# Substitutions at the interface of a nanobody and a thioesterase domain-containing protein

The binder covered a patch of β-strands and bordering loops on a thioesterase domain-containing protein from Alphaproteobacteria. Exposed aliphatic and aromatic side chains lay among charged and polar ones on this surface.

Target sequence: MSENTPSKPQLVTEGAFANWSTWGNGSDPFETLTGPFYMKPLPEGGYICAFMPEERHCNGMGNIHGGCLMTFADFALFAHCHDYMNEQPCVTMQFESQFVGGAKAGLLIESTAEIVRATRTMLFVRGVLSQVSKPVLAYSAILKRIGM

Starting binder, a 126-residue nanobody (VHH): QVQLVESGGGLVQAGGSLRLSCAASGRTSSIWEVGWFRQAQGKEREFVATIYLLADVTYYTNSVKGRFTISRDDATNTVYLQMNSLKPEDTAIYYCAARLVNKIPYSDDPDELYYWGQGTQVTVSS

Residues are numbered sequentially along each chain, without an antibody numbering scheme. In the starting design, CDR1 reached target E44 and set binder W32 against target W20, I48, L108 and E110. CDR2 lay over target A16, W20 and L108, while CDR3 extended across the strands bearing target E110, E114 and V128 to the loop at S133.

All structures and binding outcomes here are predictions, with no experimental measurements behind them. Each trial was made on the best design so far, called the reference, and compared with it.

## Trial 1: S30R/I104L

Binder S30 in CDR1 hydrogen-bonded to target E44, and I104 in CDR3 rested on target T112, A113, E114 and V128. The predicted effect of S30R/I104L was, in a word, neutral, and the starting design remained the reference.

R30 touched E44 without the hydrogen bond, and L104 kept the isoleucine's contacts while adding target R126. Other contacts shifted too, with binder Y106 exchanging a hydrogen bond to target R126 for one to S130. Gains and losses may have cancelled.

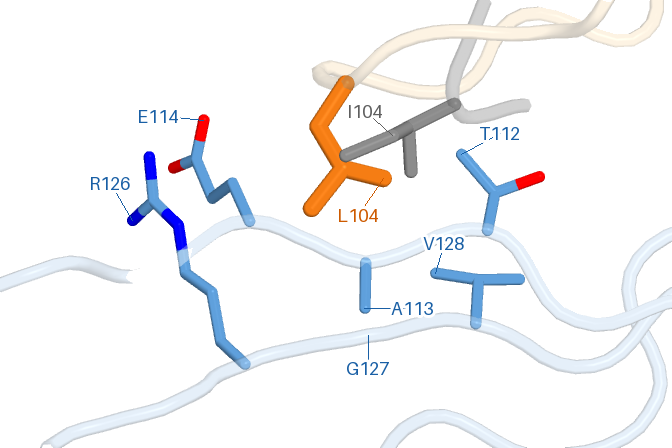
I104L beside target T112, A113, E114, R126 and V128, with the old side chain in gray, the new one in orange and target residues in blue. Here and below, any dashes link polar atoms that lie close in one sampled model; the text goes by what most predictions agree on, which may be fewer bonds.

## Trial 2: Y52R

Binder Y52 in CDR2 lay against target L108. Applied to the reference, Y52R was predicted to disfavor binding and was not kept.

R52 formed a salt bridge with target E110 but left L108. Binder D56 lost its backbone hydrogen bond to target A16, and binder R99 its hydrogen bond to target S133. Because R99 already paired with E110, another positive charge there may have been poor compensation for lost hydrophobic contact.

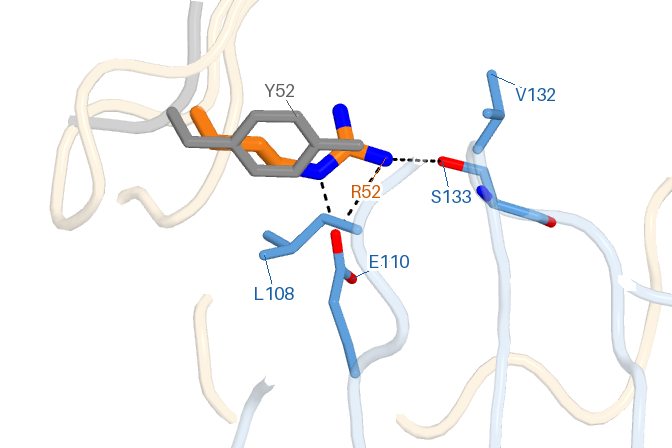
Y52R with target L108, E110, V132 and S133.

## Trial 3: S30L/Y52N

These substitutions replaced the serine bonded to target E44 and the tyrosine covering target L108. Their computed consequence for complex formation was a large loss, and the reference stood.

The variant could not be placed reliably on the target, so no new contacts could be assigned. Leucine cannot make a side-chain hydrogen bond, and asparagine offers little nonpolar surface to L108. Either or both could have been responsible.

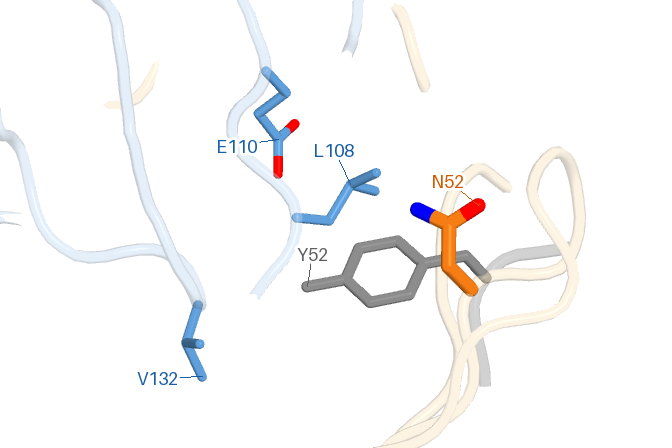
Y52N with target L108, E110 and V132.

## Trial 4: A55L

Binder A55 in CDR2 touched target W20. When binding was modelled, A55L neither helped nor hurt, and it was not carried forward.

L55 reached target F17 as well as W20, but the adjacent binder D56 lost its contact and backbone hydrogen bond with target A16. The added hydrophobic contact may have been offset by the adjustment needed to fit a long side chain.

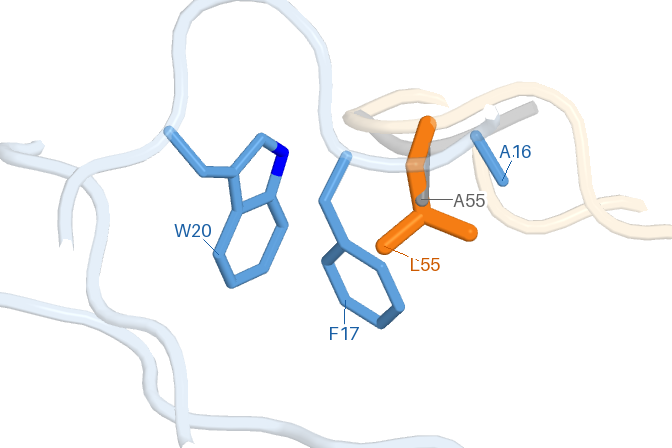
A55L beside target A16, F17 and W20.

## Trial 5: R99F/V101P

In CDR3, R99 made a salt bridge with target E110 and a hydrogen bond with S133, while binder V101 touched target L42. With R99F/V101P, predicted binding went down sharply, and the pair was discarded.

No dependable binding arrangement emerged. Phenylalanine cannot pair with a carboxylate as arginine does, and proline may have altered the loop's backbone, but the two effects were not separated.

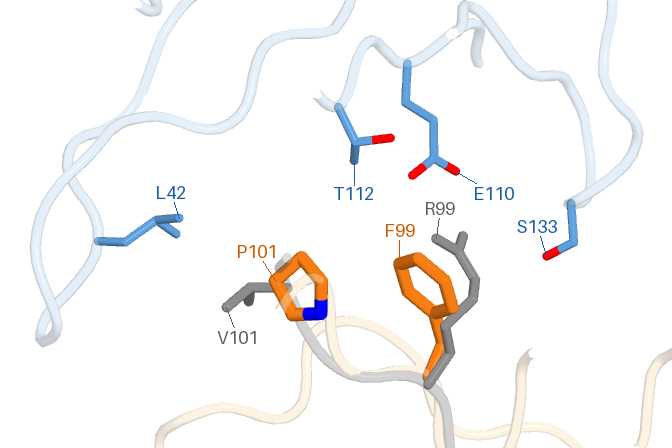
R99F/V101P laid onto the earlier design's pose, with target L42, E110, T112 and S133.

## Trial 6: Y114L

Binder Y114 in CDR3 hydrogen-bonded to target S133. The Y114L variant was predicted to perform worse than the reference and was set aside.

L114 made no persistent contact with the target. Leucine lacks both the hydroxyl and the ring of tyrosine, and it was probably too short to reach this loop.

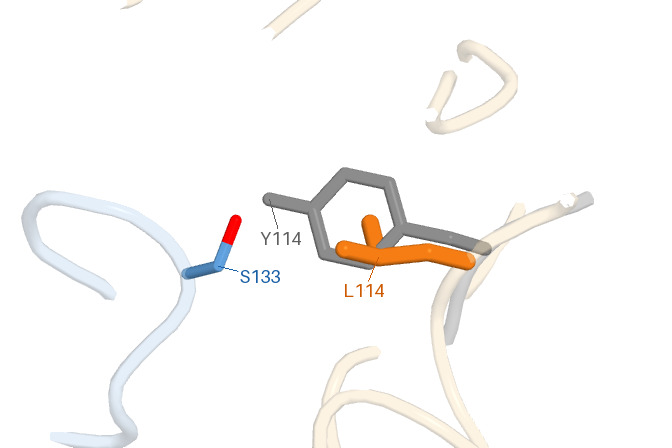
Y114L and target S133.

## Trial 7: S29I/Y114T

Binder S29 in CDR1 only grazed target P43, whereas binder Y114 held its hydrogen bond to target S133. In a word, the prediction for S29I/Y114T was worse, leaving the reference unchanged.

I29 settled against P43, but T114 had no stable partner. Hydrogen bonds from binder E33 to target S133 and from binder Y106 to target R126 also disappeared. As with Y114L, a shorter residue at binder position 114 may have loosened the hold on S133, although S29I was not tested alone.

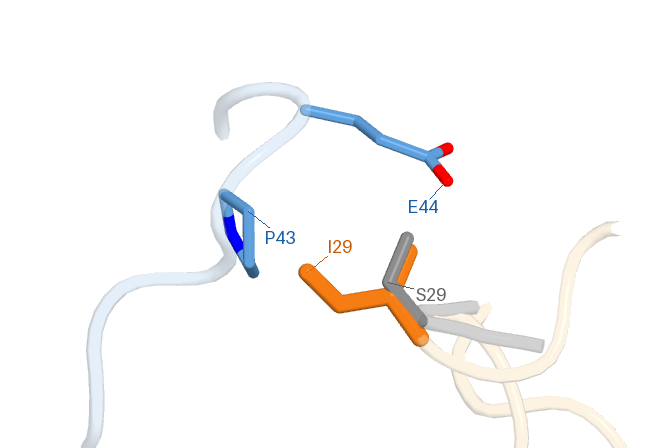
S29I beside target P43 and E44.

## Trial 8: P105V/Y114F

Both substitutions fell in CDR3, where P105 touched target V128 and Y114 bonded to target S133. Applied to the reference, P105V/Y114F was predicted to favor binding, and the variant became the new reference.

V105 lay against target S130, S133 and K134, and F114 stayed in contact with S133 without a hydroxyl. Binder Y106 lost its contacts with target R126 and V128. Removing the proline may have let CDR3 settle toward the S133 loop, while the phenyl ring preserved a reach that leucine and threonine lacked. Neither substitution could be credited separately.

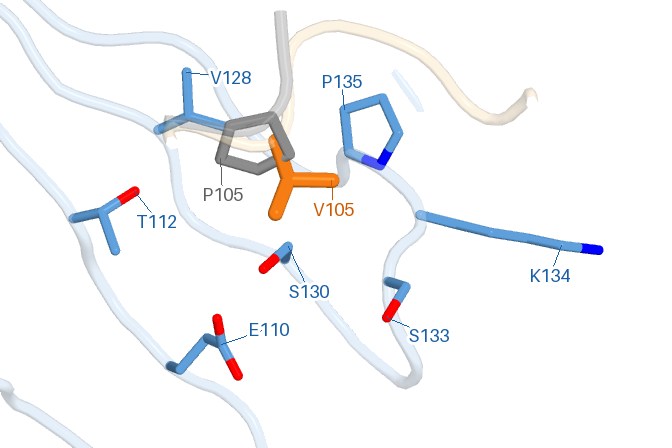
P105V with target V128, S130, S133, K134 and nearby residues.

## Trial 9: A55V

In the reference, now carrying P105V/Y114F, binder A55 still touched target W20. Binding was modelled for A55V, which helped, and the substitution was retained.

V55 contacted target A16, F17 and W20, and the backbone hydrogen bond from binder D56 to A16 survived. The compact branched side chain seemed to fill this hydrophobic site without the disturbance seen with leucine, although leucine had been tested on an earlier reference.

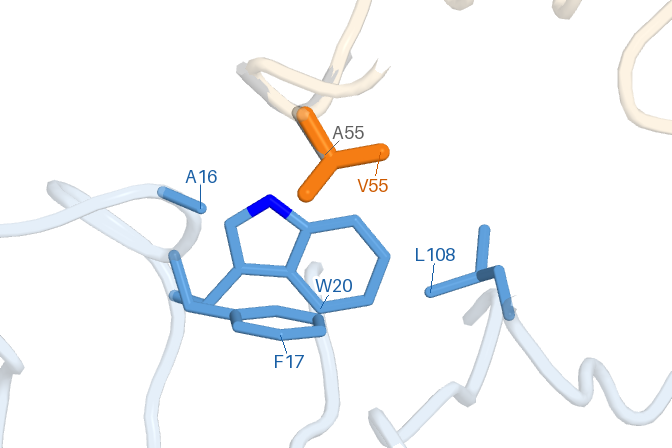
A55V with target A16, F17, W20 and L108.

## Trial 10: Y52F/L54I

Binder Y52 covered target L108, while binder L54 touched target K40 and made a backbone hydrogen bond to W20. With Y52F/L54I, predicted binding fell steeply, and neither substitution was kept.

F52 still met L108, and I54 touched W20 and K40 but lacked the hydrogen bond. Binder V55 and D56 both lost contact with target A16. Branching next to the backbone at position 54, loss of the tyrosine hydroxyl, or both may have shifted CDR2.

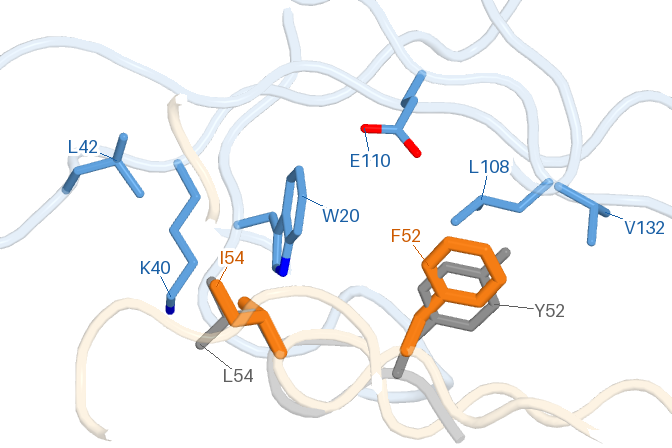
Y52F/L54I with target W20, K40, L42, L108, E110 and V132.

## Trial 11: V101A

Binder V101 in CDR3 rested on target L42. In the prediction, V101A performed on par with the reference, so valine stayed.

A101 still reached L42, suggesting that a small side chain sufficed. Binder V55 and D56 lost their contacts with target A16, including the backbone hydrogen bond. New contact between binder L54 and target W20, and a backbone hydrogen bond from binder V105 to target T112, may have compensated.

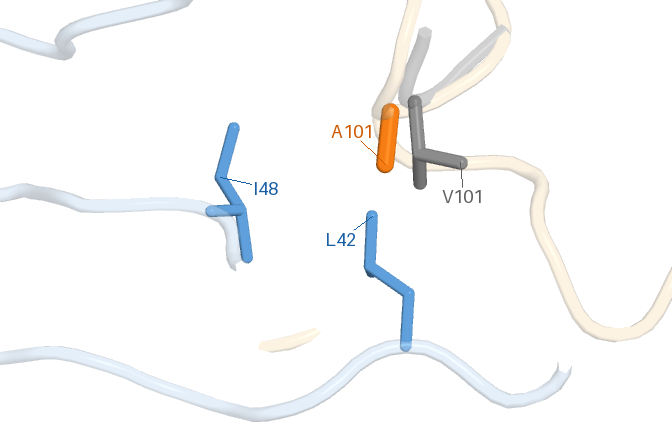
V101A beside target L42 and I48.

## Trial 12: D108I

Binder D108 in CDR3 lay against target K134. The predicted result of D108I was, put simply, worse, and aspartate was retained.

I108 touched target P135 instead. A negative charge near the lysine may have been useful even without a defined salt bridge, and the nonpolar contact apparently did not replace it.

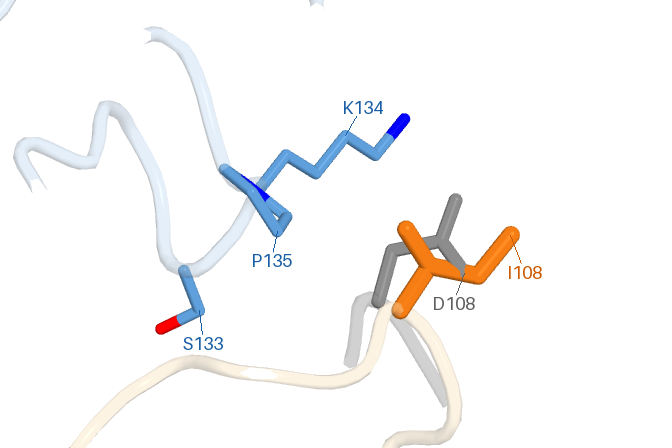
D108I with target S133, K134 and P135.

## Trial 13: Y52V

This substitution put a small aliphatic residue in place of the binder tyrosine on target L108. Introduced into the reference, Y52V disfavored predicted binding and was dropped.

V52 kept contact with L108, but binder V55 no longer touched target A16, and binder D56 lost its backbone hydrogen bond there. Reaching L108 thus appeared insufficient, and the full tyrosine may also have supported the shape of CDR2.

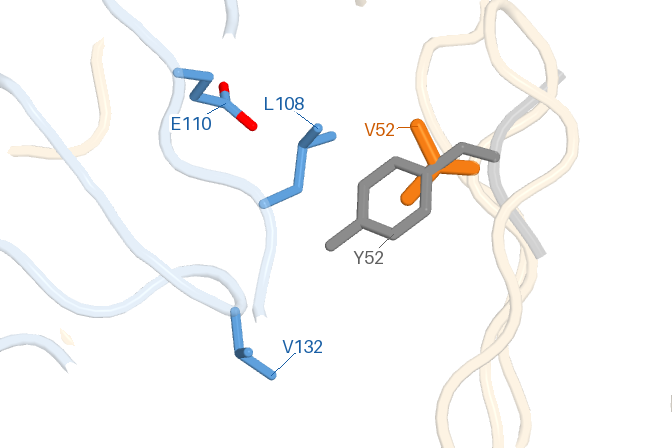
Y52V with target L108, E110 and V132.

## Trial 14: S107T/P110E

In CDR3, S107 made only glancing contact with target S133 and P135, and binder P110 had no lasting contact. S107T/P110E made no appreciable difference to computed complex formation and was not adopted.

T107 remained marginal, and the new glutamate found no steady partner. Binder I104 lost contact with target A113. Both substituted positions were probably too peripheral for these changes to matter.

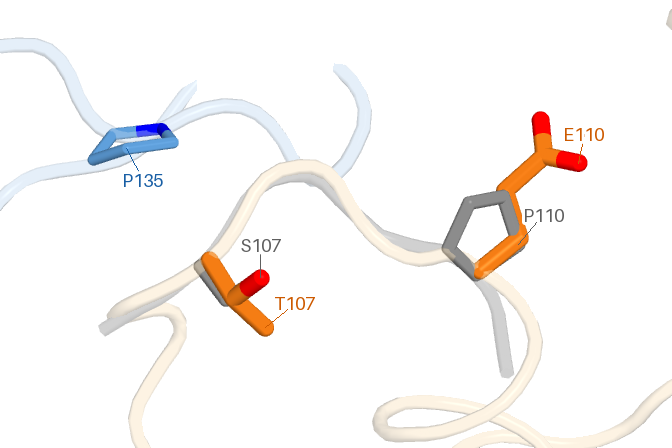
S107T/P110E and target P135.

## Trial 15: R27F/I104F

Binder R27 in CDR1 formed a salt bridge with target E44, and binder I104 sat on target T112, A113, E114 and V128. When modelled, R27F/I104F helped binding, and the variant became the reference.

F27 made no stable target contact, but binder S30 gained a backbone hydrogen bond to E44. F104 left T112 and spread over target A113, E114, R126, G127 and V128. A broad ring lying across these strands was a plausible source of the gain, although neither substitution was isolated.

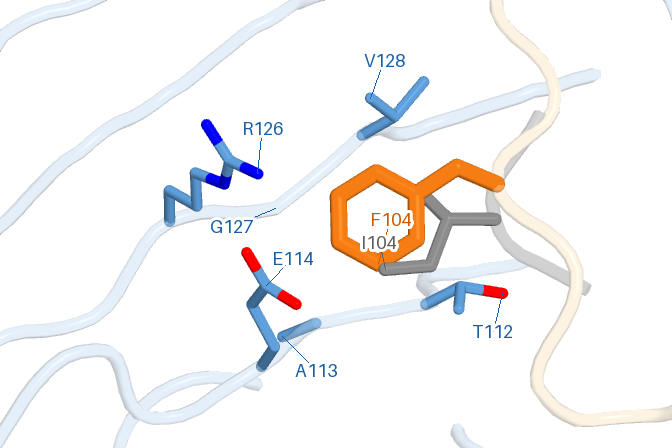
I104F with target T112, A113, E114, R126, G127 and V128.

## R27F/A55V/I104F/P105V/Y114F

The best design overall combined the substitutions from trials 8, 9 and 15. Its predicted binding was far better than that of the starting design, and its interface was modelled with confidence.

Final sequence: QVQLVESGGGLVQAGGSLRLSCAASGFTSSIWEVGWFRQAQGKEREFVATIYLLVDVTYYTNSVKGRFTISRDDATNTVYLQMNSLKPEDTAIYYCAARLVNKFVYSDDPDELFYWGQGTQVTVSS

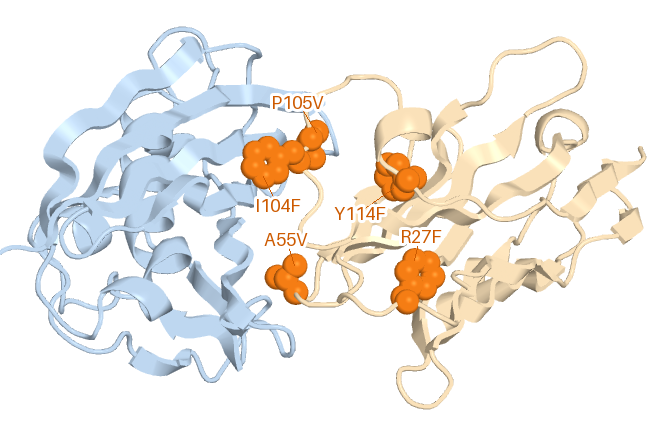
The whole final complex, with the target in pale blue, the binder in pale orange and the side chains that differ from the start as orange spheres.

## What the predictions favored

The predictions favored nonpolar side chains sized to their sites. At binder position 55, valine suited target A16, F17 and W20, whereas leucine brought no gain. In CDR3, the favored design placed F104 across the strands around target V128, with V105 and F114 against the S133 loop, although each arrived as part of a pair. Binder position 114 appeared to need an aromatic ring more than a hydroxyl.

These residues surrounded a retained core. Binder Y52 on target L108 outperformed every variant that replaced it, and the predictions favored keeping binder D108 beside target K134 and, on evidence from a paired substitution, R99 against target E110. Binder W32 made broad contacts but was never varied. CDR2 backbone hydrogen bonds to target W20 and A16 were also retained, though the A16 bond was lost in neutral variants as well as poorer ones.

The changes to avoid, by these predictions, were replacing Y52, shortening the aromatic residue at binder position 114, and exchanging the charge at 108, and probably at 99, for a hydrophobic group. Binder positions 27, 101, 107 and 110 tolerated some change. A new salt bridge or nonpolar contact did not by itself improve predicted binding, and the favored designs extended their contacts while leaving this core seated.